# Edits to a minibinder against a Chloroflexota anti-sigma factor antagonist

The target is an anti-sigma factor antagonist from Chloroflexota.

Target sequence: MEIYSSDQGGVMVLVARGRIDSMSAAKLGQALSEHISGSVSHLVLDLAGVDYMSSAGLRELVNALKKVKRIGGDLRLSQPTRRVREVMEMAGLDTIFLIFDTSVDAVESY

Starting binder sequence: MRKRFVELQLKAIDNKITQEEVQELQELLPILGFGNESVFYKDGYLYTSAVDPKTGELTVTSEPV

Computed backbone of the complex, before any changes:
């Protein structure tokens, strides 16, 4: 699993690629947490390249959402694959994340 | 079936799940892509349901979100 970040007009966009399973979920959580600070609180996670997301990965997303909300920010998601979207829906997580069809839409939603 | 999976998670959360249903949940988890355990958000809590592969015992924990 690979993860990259870029600052787009004050919004930190992280792009994940590969499988997010029990072995790689911690790397995702660390990458998200590294960008949650008093000066950076608007995050987008681009999921277009993620073909698998386990419960460990979903828990890391929730943990990051909780952390960023505490400082007044948000974590918004873009381009989940059909498989990842279905897993999120079965877990009830589509009710607490804002999910966008493109990263541009997610960035502009801030 | 995705509806059956959600029903099983709700039964686990409510402590109304039978041992046969725990086995059904354990079989569905990898098929549906959850891995070794399921997570389910409900009413401000994230629930984690795991079945011990050696004993068949269900463990349900929760944390506030």
């Amino acid at each position: 699993m690979e993860i990259y970040s870029s600052d787009q007009g004050g919004v930190m966009v992280l792009v994940a690629r590969g499988r997010i399973d029990s072995m790689s979920a911690a790397k995702l959580g660390q990458a998200l947490s590294e960008h949650i600070s008093g000066s950076v609180s608007h995050l987008v996670l681009d999921l277009a390249g993620v073909d698998y997301m386990s419960s460990a990965g979903l828990r890391e997303l929730v943990n990051a959402l909780k952390k960023v909300k505490r400082i007044g920010g948000d974590l918004r998601l873009s381009q989940p694959t059909r498989r990842v979207r279905e897993v999120m829906e079965m877990a009830g997580l589509d009710t607490i994340f804002l999910i966008f069809d493109t990263s541009v839409d997610a960035v502009e939603s801030y | 079936m995705r509806k059956r999976f959600v029903e099983l998670q709700l039964k686990a959360i409510d402590n109304k799940i039978t041992q046969e249903e725990v086995q059904e949940l354990q079989e569905l988890l990898p098929i549906l892509g959850f891995g070794n355990e399921s997570v389910f958000y409900k009413d401000g809590y994230l629930y984690t349901s795991a079945v011990d592969p050696k004993t068949g015992e269900l463990t349900v924990t929760s944390e506030p979100v």

All structures and effects described here are computed predictions, and none has been confirmed by experiment.

## T48W

T48W is worth a look, because it leaves predicted binding to the target about where it was. T48, on the binder's second strand, only grazes target R59, whereas tryptophan lies against target S55, A56 and R59. Elsewhere, binder G35 gains a backbone hydrogen bond to target Y52, and binder F40 loses contact with target M90. Covering more of the target brings no net benefit here, and the starting design remains the running best.

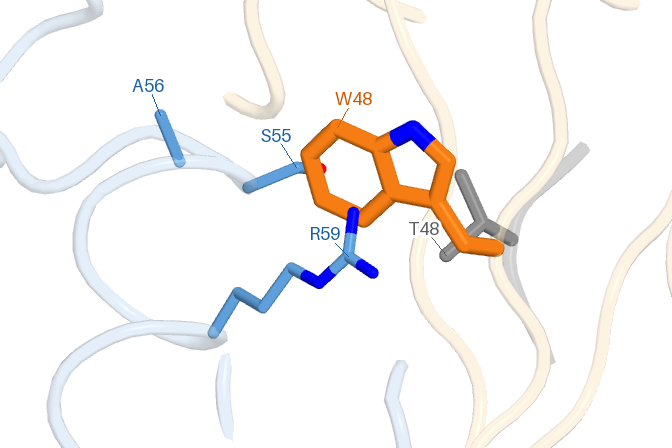
T48W beside target S55, A56 and R59, with the old side chain in gray, the new one in orange and target residues in blue. Dashes in these pictures mark polar contacts in a single prediction; a bond that most other predictions lack is treated as absent in the text.

## V39A

The binder is altered by V39A, and its predicted grip on the target stays much as it was. V39, on the binder's first strand, rests against target S55 and L58. Alanine keeps both contacts and adds a backbone hydrogen bond to S55, which suggests that valine's extra bulk is dispensable. Binder G35 again gains its bond to target Y52, while binder F40 parts from target M90. The edit is not kept.

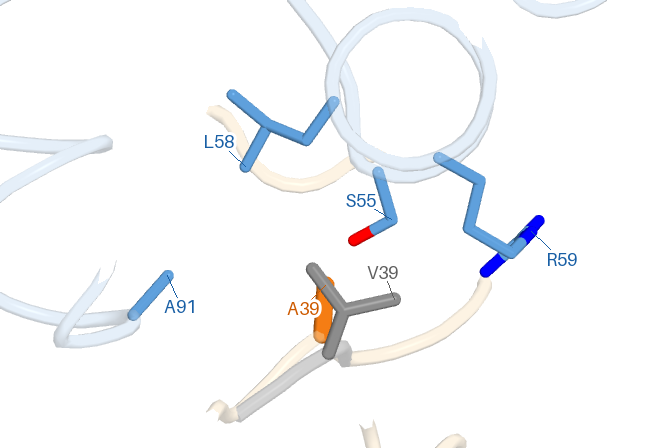
V39A with target S55, L58, R59 and A91.

## R2M+G33D

If R2M+G33D is engineered into this binder, the target is predicted to find it a looser partner. In the binder's first helix, methionine preserves the contact of R2 with target M90 but cannot form its salt bridge with target E86. In the binder's loop, D33 keeps the backbone hydrogen bond to target Y52 and adds packing against that residue.

Binder L32 gains a backbone hydrogen bond to target R83, but binder F34 loses its backbone hydrogen bonds to target S55 and its contact with target A91. Either the missing salt bridge or a disturbed loop could be responsible, and neither edit is carried forward.

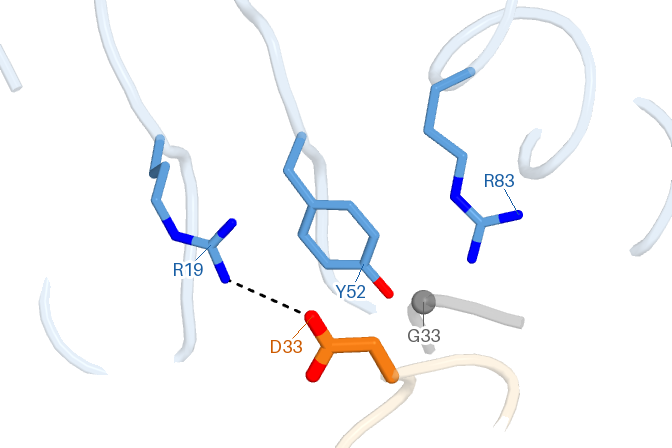
G33D with target R19, Y52 and R83.

## F40N

With F40N in place, predicted binding is weaker than for the running best. F40, on the binder's first strand, covers target M90 and A91. Asparagine trades that packing for a hydrogen bond to the backbone of M90, and binder F34 also loses touch with A91. A short polar side chain probably leaves this nonpolar patch too poorly covered, so F40 stays.

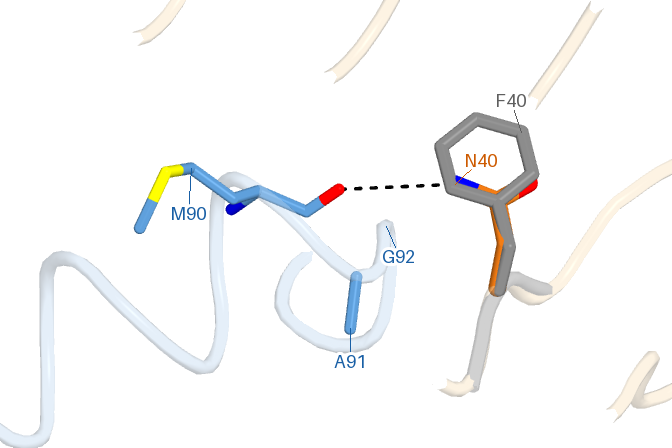
F40N with target M90, A91 and G92.

## Y41H

Y41H merits a look, because it hardly shifts modelled binding. Y41, on the binder's first strand, forms a backbone-to-backbone hydrogen bond with target A91 and leans on target I96. Histidine retains both, touches target L93, and hydrogen bonds to target T95 and the backbone of target G92. Binder V65 meanwhile loses contact with target K66. The interactions common to both rings may matter more than the added ones. The running best is unchanged.

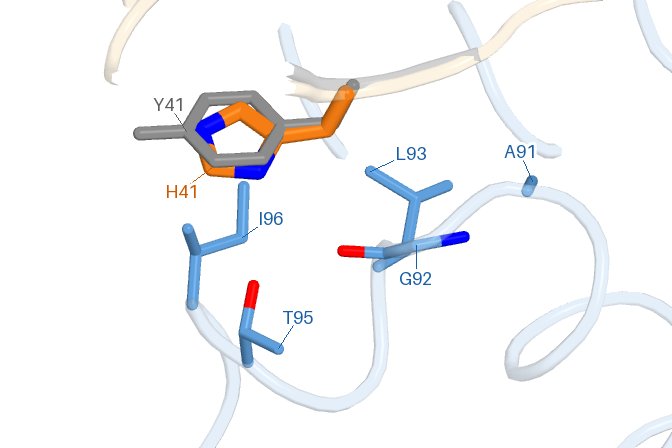
Y41H with target A91, G92, L93, T95 and I96.

## F5D

The binder is altered by F5D, and its predicted grip is greatly loosened. F5, in the binder's first helix, sits against target M90. Aspartate still touches that methionine, and the only contact lost is between binder R2 and M90, which seems too little to explain the effect. A likely cause is the cost of stripping water from a charged group beside a nonpolar surface, perhaps along with poorer packing of the binder's own helix. The edit is dropped.

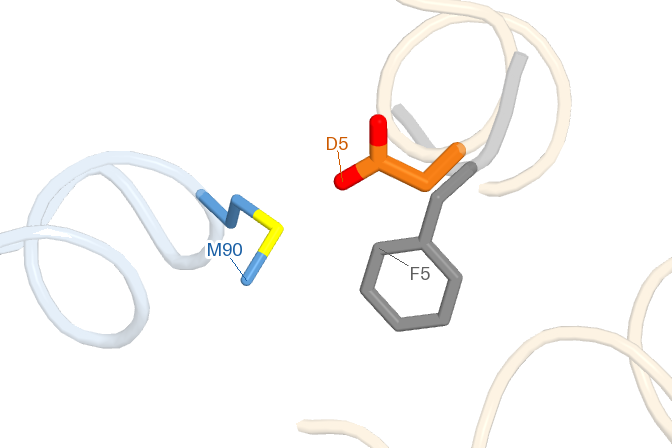
F5D with target M90.

## F34Q+V65D

If F34Q+V65D is built into the binder, the target is expected to find it a looser partner. Binder loop residue F34 lies against target V87, M90 and A91 and hydrogen bonds through its backbone to target S55. Glutamine gives up these interactions and rests on target S54 and S55 instead. At the binder's C-terminus, V65 contacts target V62 and K66, whereas aspartate finds no stable partner.

The hydrogen bond from binder G33 to target Y52 and the salt bridge from binder E63 to target K66 also disappear. Both edits remove nonpolar packing, a plausible cause, but their shares cannot be separated. Neither is kept.

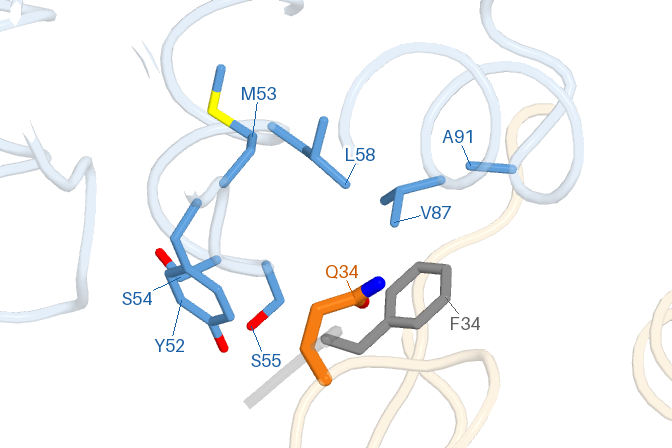
F34Q with target Y52, S54, S55, V87 and A91 among the surrounding residues.

## G33E+V39N

With G33E+V39N in place, computed binding is weaker than for the running best. Binder E33 only brushes target Y52 and R83 and lacks the backbone hydrogen bond that glycine makes to Y52. Binder N39 hydrogen bonds to target S55 but loses valine's contact with target L58.

Nearby, binder L32 exchanges its contact with target M90 for a backbone bond to R83, and binder F34 loses its backbone bonds to S55. F34 loses these bonds in both candidates that replace G33, hinting that glycine suits the loop's shape, although neither isolates that edit. The starting design remains the running best.

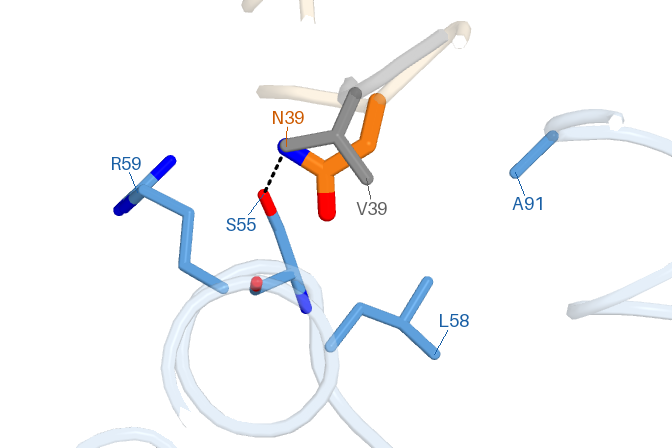
V39N with target S55, L58, R59 and A91.

## V65Y

V65Y is worth a look, because it impairs predicted binding. Tyrosine at the binder's C-terminus keeps valine's contacts with target V62 and K66 and extends to target L65 and I96. No contact is lost, so the contacts do not explain the result. Valine is retained.

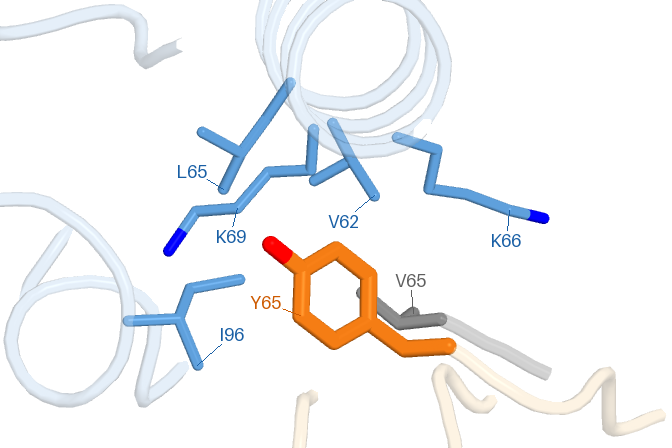
V65Y with target V62, L65, K66, K69 and I96.

## S38F

The binder is altered by S38F, and its modelled grip on the target is tightened. S38, on the binder's first strand, makes only glancing contact with target S55, whereas phenylalanine settles against target M90 and A91. Binder L32 gains a backbone hydrogen bond to target R83, binder F5 and L32 lose contact with M90, and binder F34 loses its backbone-to-backbone bond with S55. Burying an aromatic ring on the nonpolar patch appears to outweigh those losses. This candidate becomes the running best.

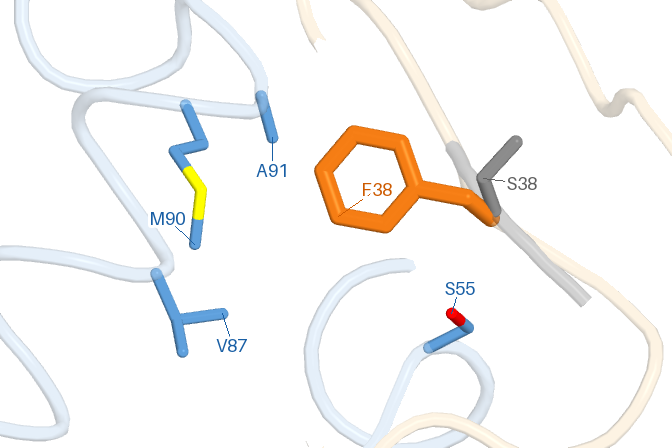
S38F with target S55, V87, M90 and A91.

## R2E

If R2E is engineered into the S38F binder, the target is predicted to find it an essentially unchanged partner. Both arginine and glutamate at this first-helix position touch target M90. Glutamate forms a salt bridge with target R83 but also brings its negative charge near target E86, and the attraction and repulsion may roughly cancel. The running best still carries S38F alone.

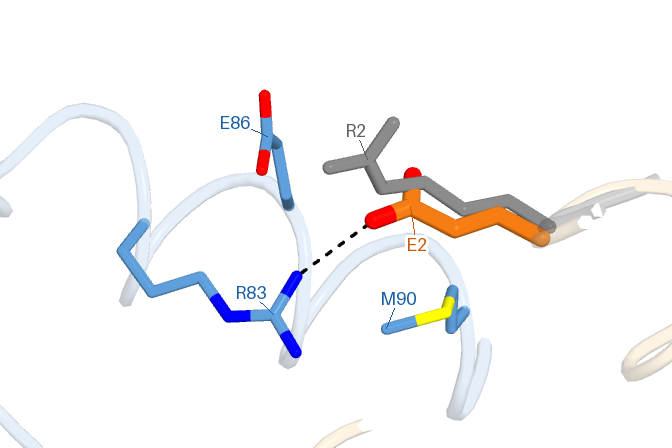
R2E with target R83, E86 and M90.

## F40R

With F40R in place, predicted binding is stronger than for the running best. Binder F40 lies against target M90 and A91, while arginine keeps the A91 contact and hydrogen bonds to the backbone of M90. Binder F38 now also reaches target L58 and V87, although binder Y41 loses a contact with target L93.

Asparagine at this position also bonds to that backbone, but without the packing, so arginine's long aliphatic stem may be what lets it do both. The presence of F38 could also make a ring at position 40 less necessary. F40R joins S38F in the running best.

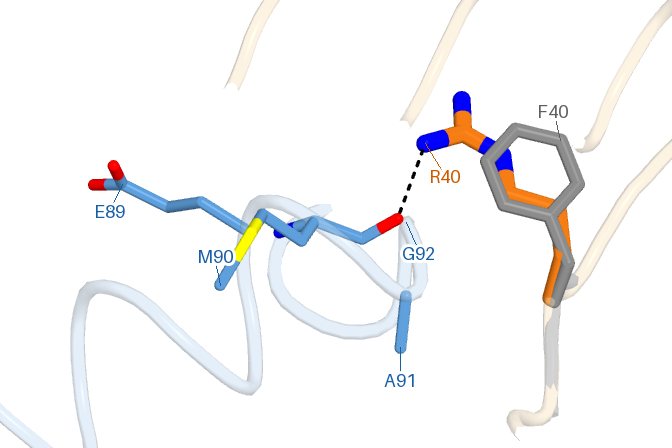
F40R with target E89, M90, A91 and G92.

## E63Y

E63Y deserves a look, because it does not appreciably move predicted binding. E63, on the binder's third strand, forms a salt bridge with target K66. Tyrosine replaces this with a hydrogen bond to target N63, and binder V39 regains contact with target S55. Either the new interactions compensate or the salt bridge contributes little. The edit is not carried forward.

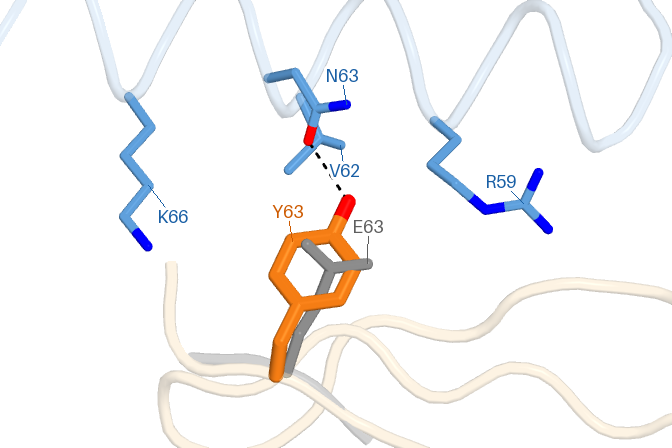
E63Y with target R59, V62, N63 and K66.

## R2E+Q9L

The binder is altered by R2E+Q9L, and its predicted grip is tightened. Both edits lie in the binder's first helix. Position 2 swaps a salt bridge with target E86 for one with target R83, staying against target M90 and close to the now like-charged E86. Binder Q9 has no stable target contact in the running best, and leucine only skims M90. Binder R40 gains a hydrogen bond to the backbone of target E89.

R2E alone had little predicted effect, which points toward Q9L or the combination, perhaps because leucine suits the nonpolar surroundings of M90. That earlier candidate lacked F40R, however, so the credit remains uncertain. Both edits enter the running best.

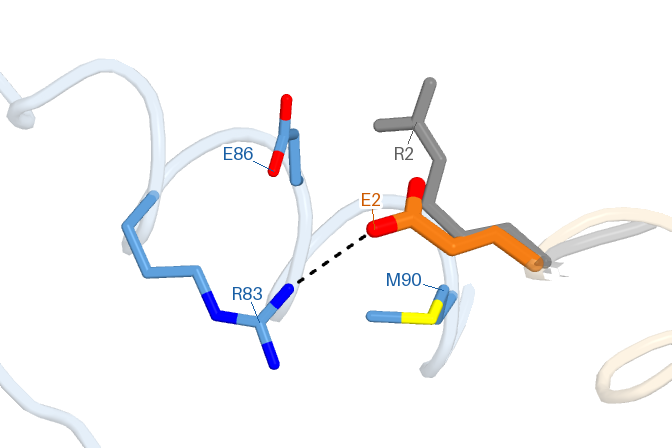
R2E, from the R2E+Q9L candidate, with target R83, E86 and M90.

## E63M

If E63M is introduced, the target is expected to find the binder much the same partner. In the current running best, binder E63 only grazes target R59, N63 and K66, and methionine makes similarly faint contact with target V62, N63 and K66. Together with E63Y, this suggests a tolerant position at the edge of the interface. E63 stays.

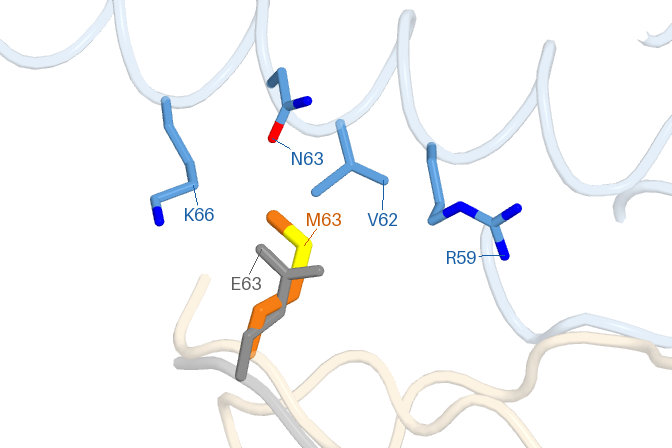
E63M with target R59, V62, N63 and K66.

## E2D

With E2D in place, computed binding is about the same as for the running best. The shorter aspartate in the binder's first helix still touches target M90 and remains near target E86, but it lacks the salt bridge to target R83. That bridge therefore seems to contribute little. The edit is not kept.

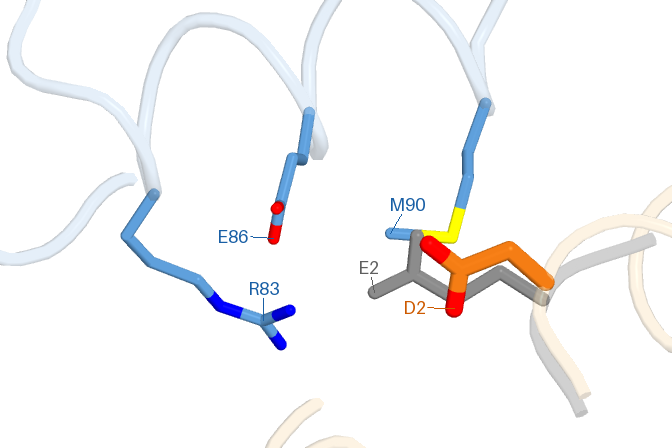
E2D with target R83, E86 and M90.

## R2E+Q9L+S38F+F40R and the target's preferences

The best design overall carries R2E+Q9L+S38F+F40R. It is predicted to bind far better than the starting design, and its interface is modelled with confidence.

Final binder sequence: MEKRFVELLLKAIDNKITQEEVQELQELLPILGFGNEFVRYKDGYLYTSAVDPKTGELTVTSEPV

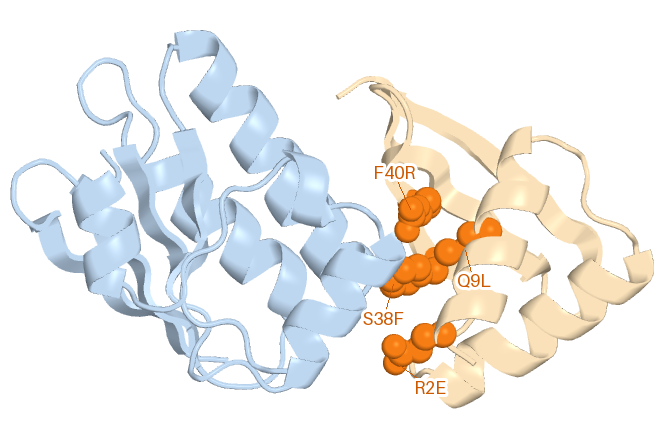
The whole final complex, with the target in pale blue, the binder in pale orange and the side chains that differ from the start as orange spheres.

The predictions favor a binder that surrounds target M90 and neighboring L58, V87 and A91 with nonpolar side chains. Binder F34 and F38 supply aromatic rings, F5 and V6 meet M90 from the first helix, and valine or alanine at position 39 touches L58. At binder position 40, alongside F38, they favor arginine, which both packs against target A91 and G92 and hydrogen bonds to the backbone of target E89 and M90.

Hydrogen bonds from the binder's backbone frame this patch, running from L32 to target R83, G33 to target Y52, E37 to target S55 and Y41 to target A91. Farther along, binder E37 forms a salt bridge with target R59, binder L46 rests on target R59 and V62, and binder P64 and V65 engage target K66. Valine is favored over tyrosine at binder position 65. Binder positions 2 and 63 tolerate changes of charge, position 41 accepts tyrosine or histidine, and extra bulk at position 48 brings no predicted gain.

The predictions argue most strongly against aspartate at binder position 5, and also against asparagine at position 40. With less certainty, because the edits come in pairs, they disfavor acidic replacements for binder G33 and polar replacements for binder F34, V39 or V65. Overall, they favor covering the nonpolar patch around target M90 and bonding to its backbone over adding contacts at the rim.